# Interface substitutions in a nanobody designed against a nucleotidyltransferase

The starting design was a nanobody (VHH) that rested all three complementarity-determining regions (CDRs) against a largely helical surface of its target, a nucleotidyltransferase. Every structure and binding outcome described here came from computation, not experiment.

Target sequence: MSLELGSLEKAIEALGRSLRVIEAESDSANSDLIETLRAGVVQNFEVAYEQSWKMMKRWLEANVGSVEVDGVTRRQLFRLCHESRLIDDVDAWMGFHKSRNETSHTYDAETADDVFNMAKVFLPAATDVLSRIAARND

Starting nanobody: EVQLVESGGRLVRTGGSLRLSCAASGSITDDMVYGWFRQAPGKEREVVALIVAGGPLTWHADFVKGRFTISRDNAKNTVYLQMNSLKPEDTAVYYCAAKDVDAFRRYWGQGTQVTVSS

Structure prediction before any mutation:
């Protein structure tokens, strides 16, 4: 069974572009521009994270079975992903999950900075998951 | 409560190598995010490298890619920054940081001075 990967691909690409744009503007004296770009990265992280775990869930449903994934916690989901070799580090993905939840509860600059830095680590992890799913998408 | 103690900063020549260490102690969790940051005189603190949880997942800033490597020794609760091919623009105070994503707390070390001479 093949999965439609287009939305996840676009979400990961958008995140990557936003990180490259803000890095290219790192010398800018325009603080409003920088804050706007950082907010864009955080939003793109949220979308890419949501698309990633949902695609992993769909993959598990198709390849392991719906019964095994029904009603599982996020940690249980990532453990199943690890067992299926979709990810290598369950605790890292739980960290991404918690950072996603943090963006829903606070707006302060320190929290935004922490989530922004997490997005940098998330991008290669999500790219790797997409690559692994794509390689096994038959 | 988490305590971070950096060591290893010193004067080195351009092209030289240096390894920084950050010993972490206290209420360490398995999903902590560690990082090395640096601050040159008159500049804002900037992130150099990040390492999440068990250690295989890392990130490095473009200005240090290929030259610096963050790593972790889980048995020692120690995070390292291997710095190769050092340049004068790498001169800064280097800070270790940890983020406890469950407690939403960030911890900083005191910093260690790295000076790269031409």
């Amino acid at each position: 069974m093949s999965l439609e990967l287009g939305s996840l691909e676009k979400a990961i690409e958008a995140l990557g572009r936003s990180l490259r744009v803000i890095e290219a503007e790192s010398d800018s004296a325009n603080s409003d521009l920088i804050e706007t770009l950082r907010a864009g990265v955080v939003q793109n992280f949220e979308v890419a994270y949501e698309q990633s775990w949902k695609m992993m869930k769909r993959w598990l449903e198709a390849n392991v079975g719906s019964v095994e994934v029904d009603g599982v916690t996020r940690r249980q989901l990532f453990r199943l992903c690890h067992e299926s070799r979709l990810i290598d580090d369950v605790d890292a993905w739980m960290g991404f999950h918690k950072s996603r939840n943090e963006t829903s509860h606070t707006y302060d600059a320190e929290t935004a900075d922490d989530v922004f830095n997490m997005a940098k680590v998330f991008l290669p992890a999500a790219t790797d998951v997409l690559s692994r799913i794509a390689a096994r998408n038959d | 409560e988490v305590q971070l103690v950096e060591s290893g900063g010193r004067l080195v020549r351009t092209g030289g190598s240096l390894r920084l260490s950050c010993a972490a102690s206290g209420s360490i969790t398995d999903d902590m995010v560690y990082g090395w940051f640096r601050q040159a005189p008159g500049k804002e603190r900037e992130v150099v490298a990040l390492i999440v949880a068990g250690g295989p997942l890392t990130w490095h800033a473009d200005f240090v890619k290929g030259r610096f490597t963050i790593s972790r020794d889980n048995a020692k609760n120690t995070v390292y920054l291997q710095m190769n091919s050092l340049k004068p623009e790498d001169t800064a105070v280097y800070y270790c940081a940890a983020k406890d994503v469950d407690a939403f707390r960030r911890y900083w070390g005191q910093g260690t001075q790295v000076t790269v001479s031409s």

Residues are numbered sequentially along each chain, not by an antibody scheme. CDR2 supplied most of the nonpolar contact, with Leu50, Val52, Leu57 and Trp59 gathered around target Val121. Binder Asp31 and Asp102 formed salt bridges with target Lys98, while Lys99 and Arg106 of CDR3 met an acidic patch comprising target Glu102, Glu110, Asp113 and Asp114.

All substitutions were in the binder. Each mutant was made from, and compared with, the baseline: the best design up to that point.

## 1. Positions 53 and 102

With Ala53 to Asp and Asp102 to Gln in place, predicted binding was far worse. Ala53 of CDR2 had rested against target Asp91, where another carboxylate would probably be repelled. In CDR3, neutral glutamine could not retain the salt bridge to target Lys98. The mutant had no reliable placement, and either substitution could have been responsible.

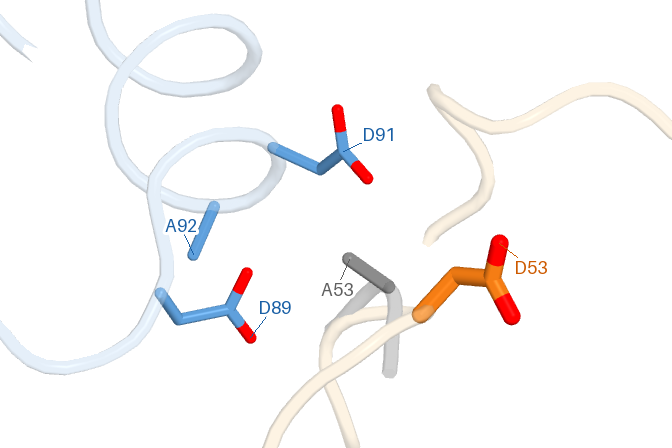
Ala53 to Asp, overlaid on the baseline pose near target Asp89, Asp91 and Ala92, with the old side chain gray, the new one orange and target residues blue. Only one of the repeated predictions is pictured each time, with dashes for its possible hydrogen bonds; only those that persist from model to model count as bonds in the text.

## 2. Position 59

Compared with the baseline, Trp59 to Asp produced much looser modelled binding. This CDR2 tryptophan had covered target Lys120 and Val121, and without it the complex was poorly defined. A broad nonpolar surface apparently mattered more here than a possible charge pair with the lysine.

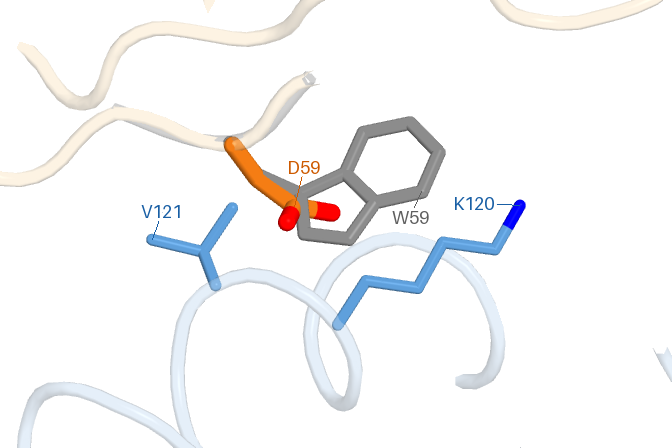
Trp59 to Asp, overlaid on the baseline pose beside target Lys120 and Val121.

## 3. Positions 54 and 99

The mutant carrying Gly54 to Asp and Lys99 to Asp was predicted to lose affinity sharply. Binder Lys99 had bridged target Glu102 and Asp114, while Gly54 had grazed target Asp89. Both substitutions brought negative charge toward acidic residues, suggesting repulsion, although no dependable pose emerged and their effects were not separated.

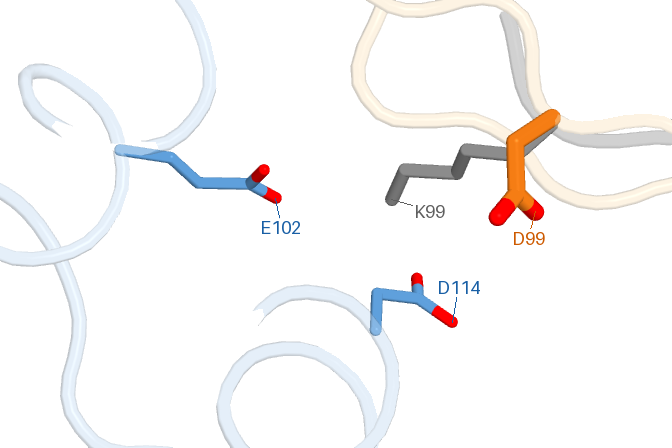
Lys99 to Asp, overlaid on the baseline pose beside target Glu102 and Asp114.

## 4. Positions 99 and 101

Adding Lys99 to Leu and Val101 to Ile made computed binding far weaker. Leucine could not replace the salt bridges to target Glu102 and Asp114, a likely reason that the binder could no longer be placed with confidence. Binder Val101 had lain against target Lys98; the effect of isoleucine alone there remained unknown.

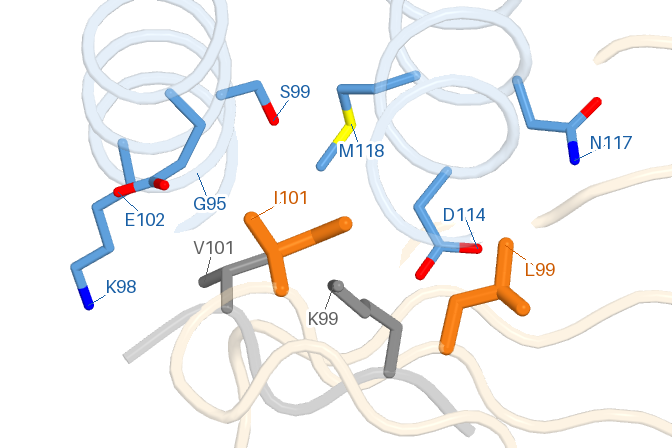
Lys99 to Leu and Val101 to Ile, with target residues including Lys98, Glu102, Asp114 and Met118.

## 5. Position 101

In the model, Val101 to Leu appeared to leave the nanobody far better at binding. Valine had contacted target Lys98, whereas leucine also reached target Gly95 and Met118. The longer CDR3 side chain probably filled space between the helices, where glycine leaves room. Binder Val33 drew back from target Met118, Leu57 from target Ala125, and Asp102 kept only its salt bridge to target Lys98. This mutant became the baseline.

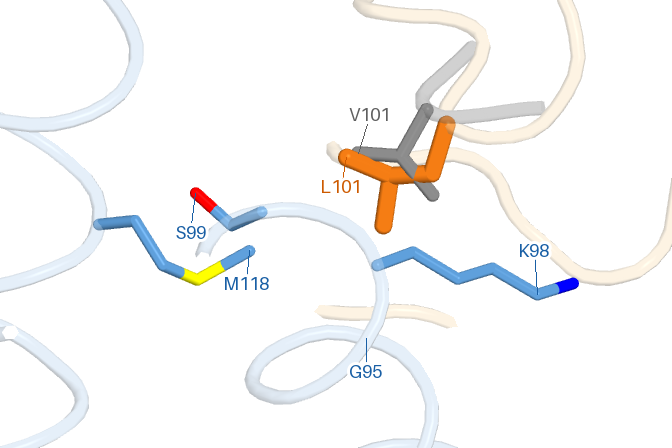
Val101 to Leu among target Gly95, Lys98, Ser99 and Met118.

## 6. Position 55

The binder was altered by Gly55 to Pro, and its predicted grip loosened greatly. Gly55 had only brushed target Asp89, so direct contact did not explain the loss of a well-defined complex. Proline restricts the backbone and may have prevented a CDR2 turn that glycine allowed.

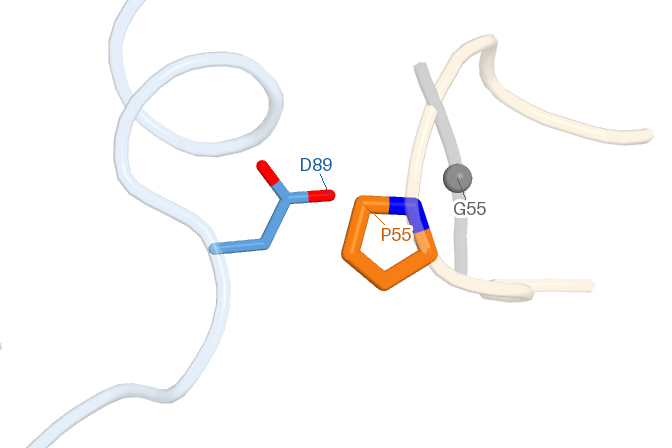
Gly55 to Pro near target Asp89.

## 7. Positions 50 and 106

With Leu50 to Ile and Arg106 to Thr, the nanobody was expected to bind much worse. Ile50 preserved the contacts with target Asn117 and Val121. Arg106 had hydrogen-bonded to the backbone of target Glu110 and formed salt bridges with Glu110, Asp113 and Asp114, a patch that short, neutral threonine scarcely reached. Loss of arginine was thus the likelier cause, though it was not tested alone.

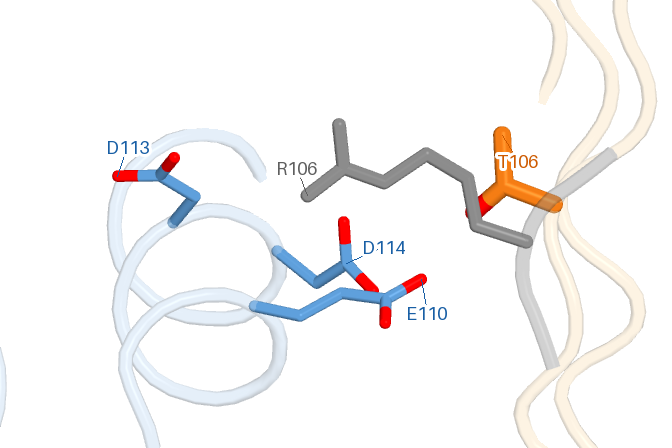
Arg106 to Thr opposite target Glu110, Asp113 and Asp114.

## 8. Positions 33 and 55

Relative to the baseline, Val33 to Ala with Gly55 to Leu gave far looser computed binding. Before and after, position 33 only skimmed target Met118, and position 55 target Asp89. The binder shifted, however: Pro56 lost contact with target Asp89, and Leu50 met target Lys120. Replacing glycine may again have disturbed CDR2, but the smaller CDR1 side chain could also have contributed.

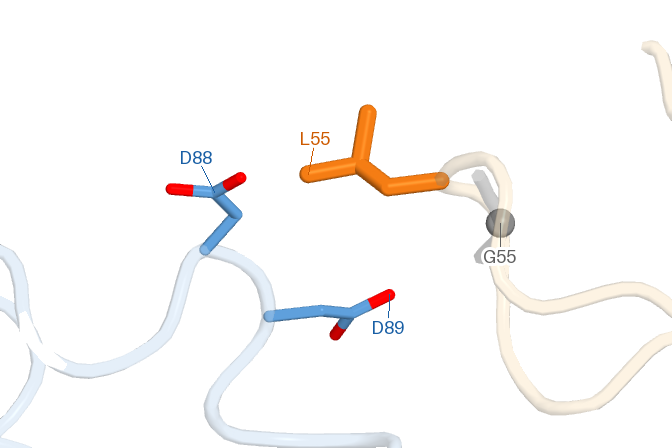
Gly55 to Leu near target Asp88 and Asp89.

## 9. Position 104

The Phe104 to Thr mutant showed a large drop in predicted affinity. In the baseline, this CDR3 ring lay against target Glu102 and His105. Small, polar threonine presumably could not cover the same stretch of helix, and the binder's orientation became uncertain.

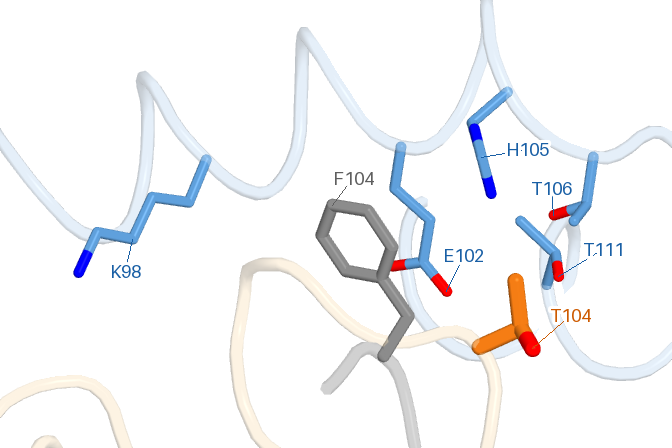
Phe104 to Thr, overlaid on the baseline pose near target Lys98, Glu102 and His105.

## 10. Positions 31 and 102

Introducing Asp31 to Tyr and Asp102 to Gln was expected to weaken binding severely. Both aspartates had formed salt bridges with target Lys98, and Asp31 also paired with target Arg75. The neutral replacements yielded no trustworthy pose, consistent with a need for negative charge here, although neither was isolated.

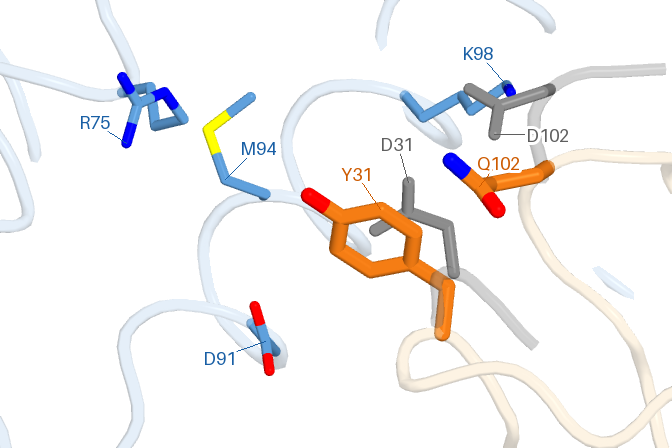
Asp31 to Tyr and Asp102 to Gln, with target Arg75, Asp91, Met94 and Lys98.

## 11. Position 50

As modelled, Leu50 to Asn left the nanobody much worse at binding. Leucine had sat against target Asn117 and Val121, within the nonpolar cluster of CDR2. Asparagine is similar in size but costly to bury without hydrogen-bond partners, which may explain why no convincing complex was obtained.

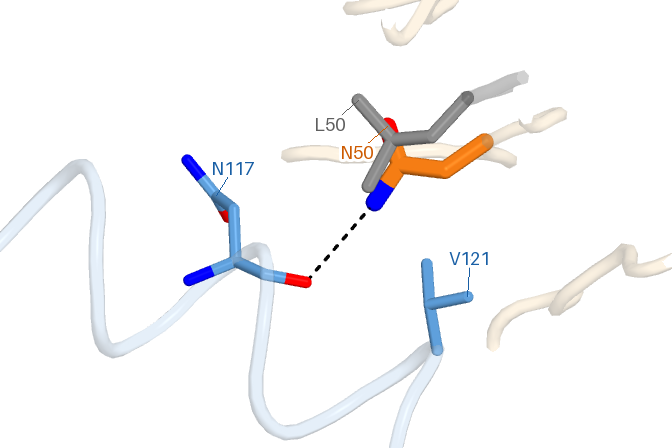
Leu50 to Asn beside target Asn117 and Val121.

## 12. Position 52

Changing Val52 to Ile kept the predicted grip about as it was. Both side chains contacted target Ala92 and Val121, but isoleucine exchanged target Met118 for Phe96, and binder Ala53 lost contact with target Asp91. One nonpolar contact seemingly offset another, and the substitution was not retained.

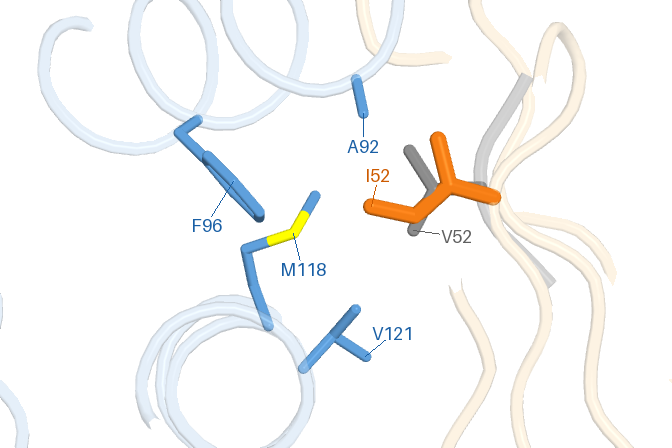
Val52 to Ile among target Ala92, Phe96, Met118 and Val121.

## 13. Positions 33 and 104

With Val33 to Phe and Phe104 to Tyr in place, the nanobody was predicted to bind better. Where valine had hardly reached target Met118, Phe33 spread across target Asn117, Met118 and Val121. Tyr104 stayed against target Glu102, gave up His105 and gained a hydrogen bond to the backbone of target Lys98. Elsewhere, binder Leu50 reached target Lys120, and Arg106 lost its salt bridge to target Glu110. Either fuller packing or the added hydroxyl could account for the gain, and both substitutions entered the baseline.

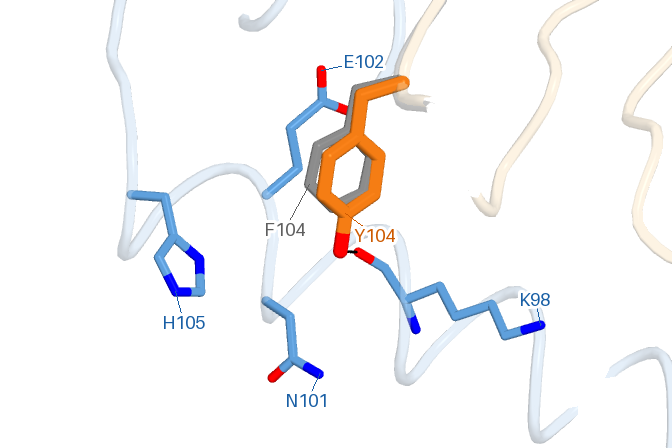
Phe104 to Tyr beside target Lys98, Asn101, Glu102 and His105.

## 14. Positions 54 and 58

Against that baseline, Gly54 to Ser with Thr58 to Ile produced tighter modelled binding. Ser54 turned a glancing contact into a hydrogen bond with Asp89, in a target loop. Thr58 had made no consistent contact, and Ile58 only grazed target Val121. Binder Asp30 and Ala53 settled against target Asp91 and Ala92, respectively, while Val52 withdrew from target Val121. The hydrogen bond was the simplest explanation, but the substitutions were not separated. Both were carried forward.

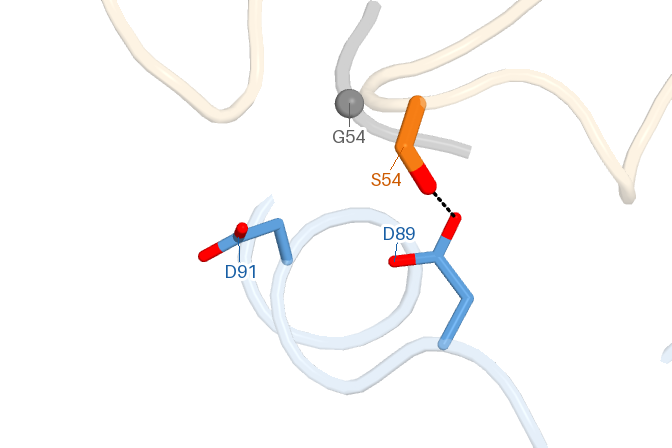
Gly54 to Ser near target Asp89 and Asp91.

## 15. Positions 31 and 33

The mutant combining Asp31 to His and Phe33 to Thr was computed to lose much of its affinity. Asp31 had touched target Asp91 and formed a salt bridge with Lys98, while Phe33 had covered target Asn117, Met118 and Val121. CDR1 thus lost both a negative charge and an aromatic surface, and either loss might explain the unreliable placement.

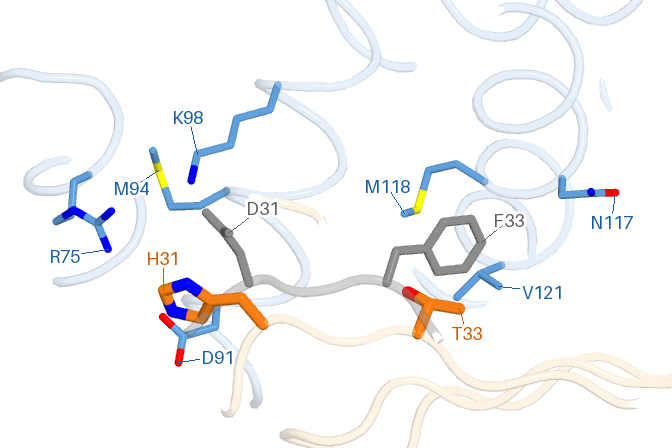
Asp31 to His and Phe33 to Thr, with target residues including Asp91, Lys98, Met118 and Val121.

## 16. Position 57

Adding Leu57 to Lys made essentially no difference to predicted binding. Lysine kept leucine's contacts with target Ala92 and Ala125, lost Phe96 and formed a salt bridge with target Asp88. Its aliphatic stem probably stood in for leucine while its charged tip reached a partner. The baseline was unchanged.

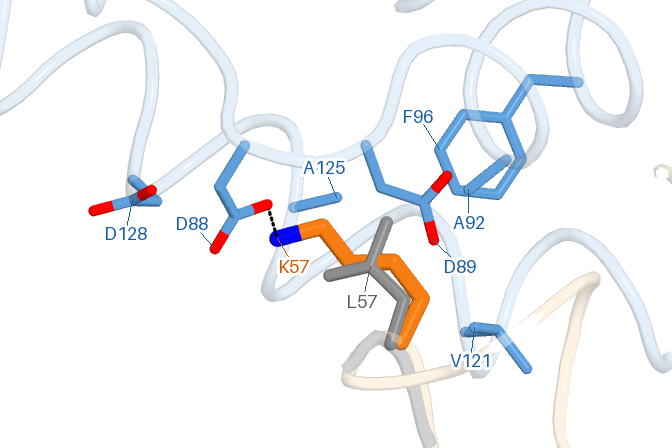
Leu57 to Lys, with target residues including Asp88, Ala92, Phe96 and Ala125.

## Final design and interface preferences

Mutant 14 ranked highest, with a confidently modelled interface and far better predicted binding than the start. It carried Val33 to Phe, Gly54 to Ser, Thr58 to Ile, Val101 to Leu and Phe104 to Tyr.

Final nanobody: EVQLVESGGRLVRTGGSLRLSCAASGSITDDMFYGWFRQAPGKEREVVALIVASGPLIWHADFVKGRFTISRDNAKNTVYLQMNSLKPEDTAVYYCAAKDLDAYRRYWGQGTQVTVSS

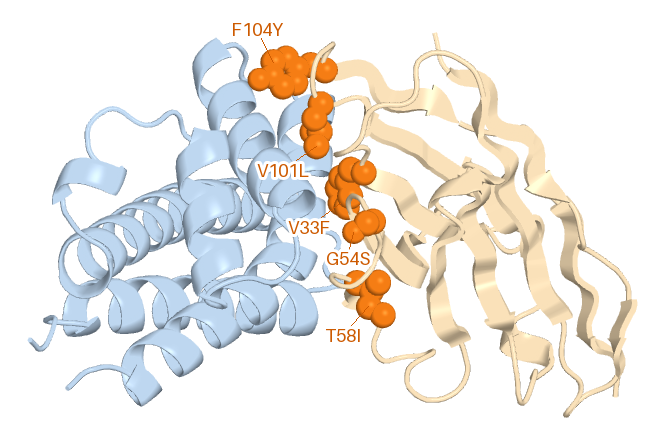
The final complex, with the target pale blue, the binder pale orange and side chains that differ from the start as orange spheres.

The predictions favored nonpolar cover over the target surface spanning Gly95, Met118 and Val121. Single substitutions supported leucine at binder positions 50 and 101, tryptophan at 59 and, beside target Glu102, an aromatic ring at 104. Binder Phe33 with Tyr104, and Ser54 with Ile58, were favored only as pairs. Positions 52 and 57 tolerated isoleucine and lysine, respectively.

Around this core, the predictions favored complementary charge, though the evidence came from double mutants: acidic binder residues at 31 and 102 for target Lys98, and basic ones at 99 and 106 for the patch around target Asp114. They disfavored mutants that removed those charges, added aspartate near target Asp89 or Asp91, replaced binder Gly55, or put small polar side chains at binder positions 50, 59 or 104.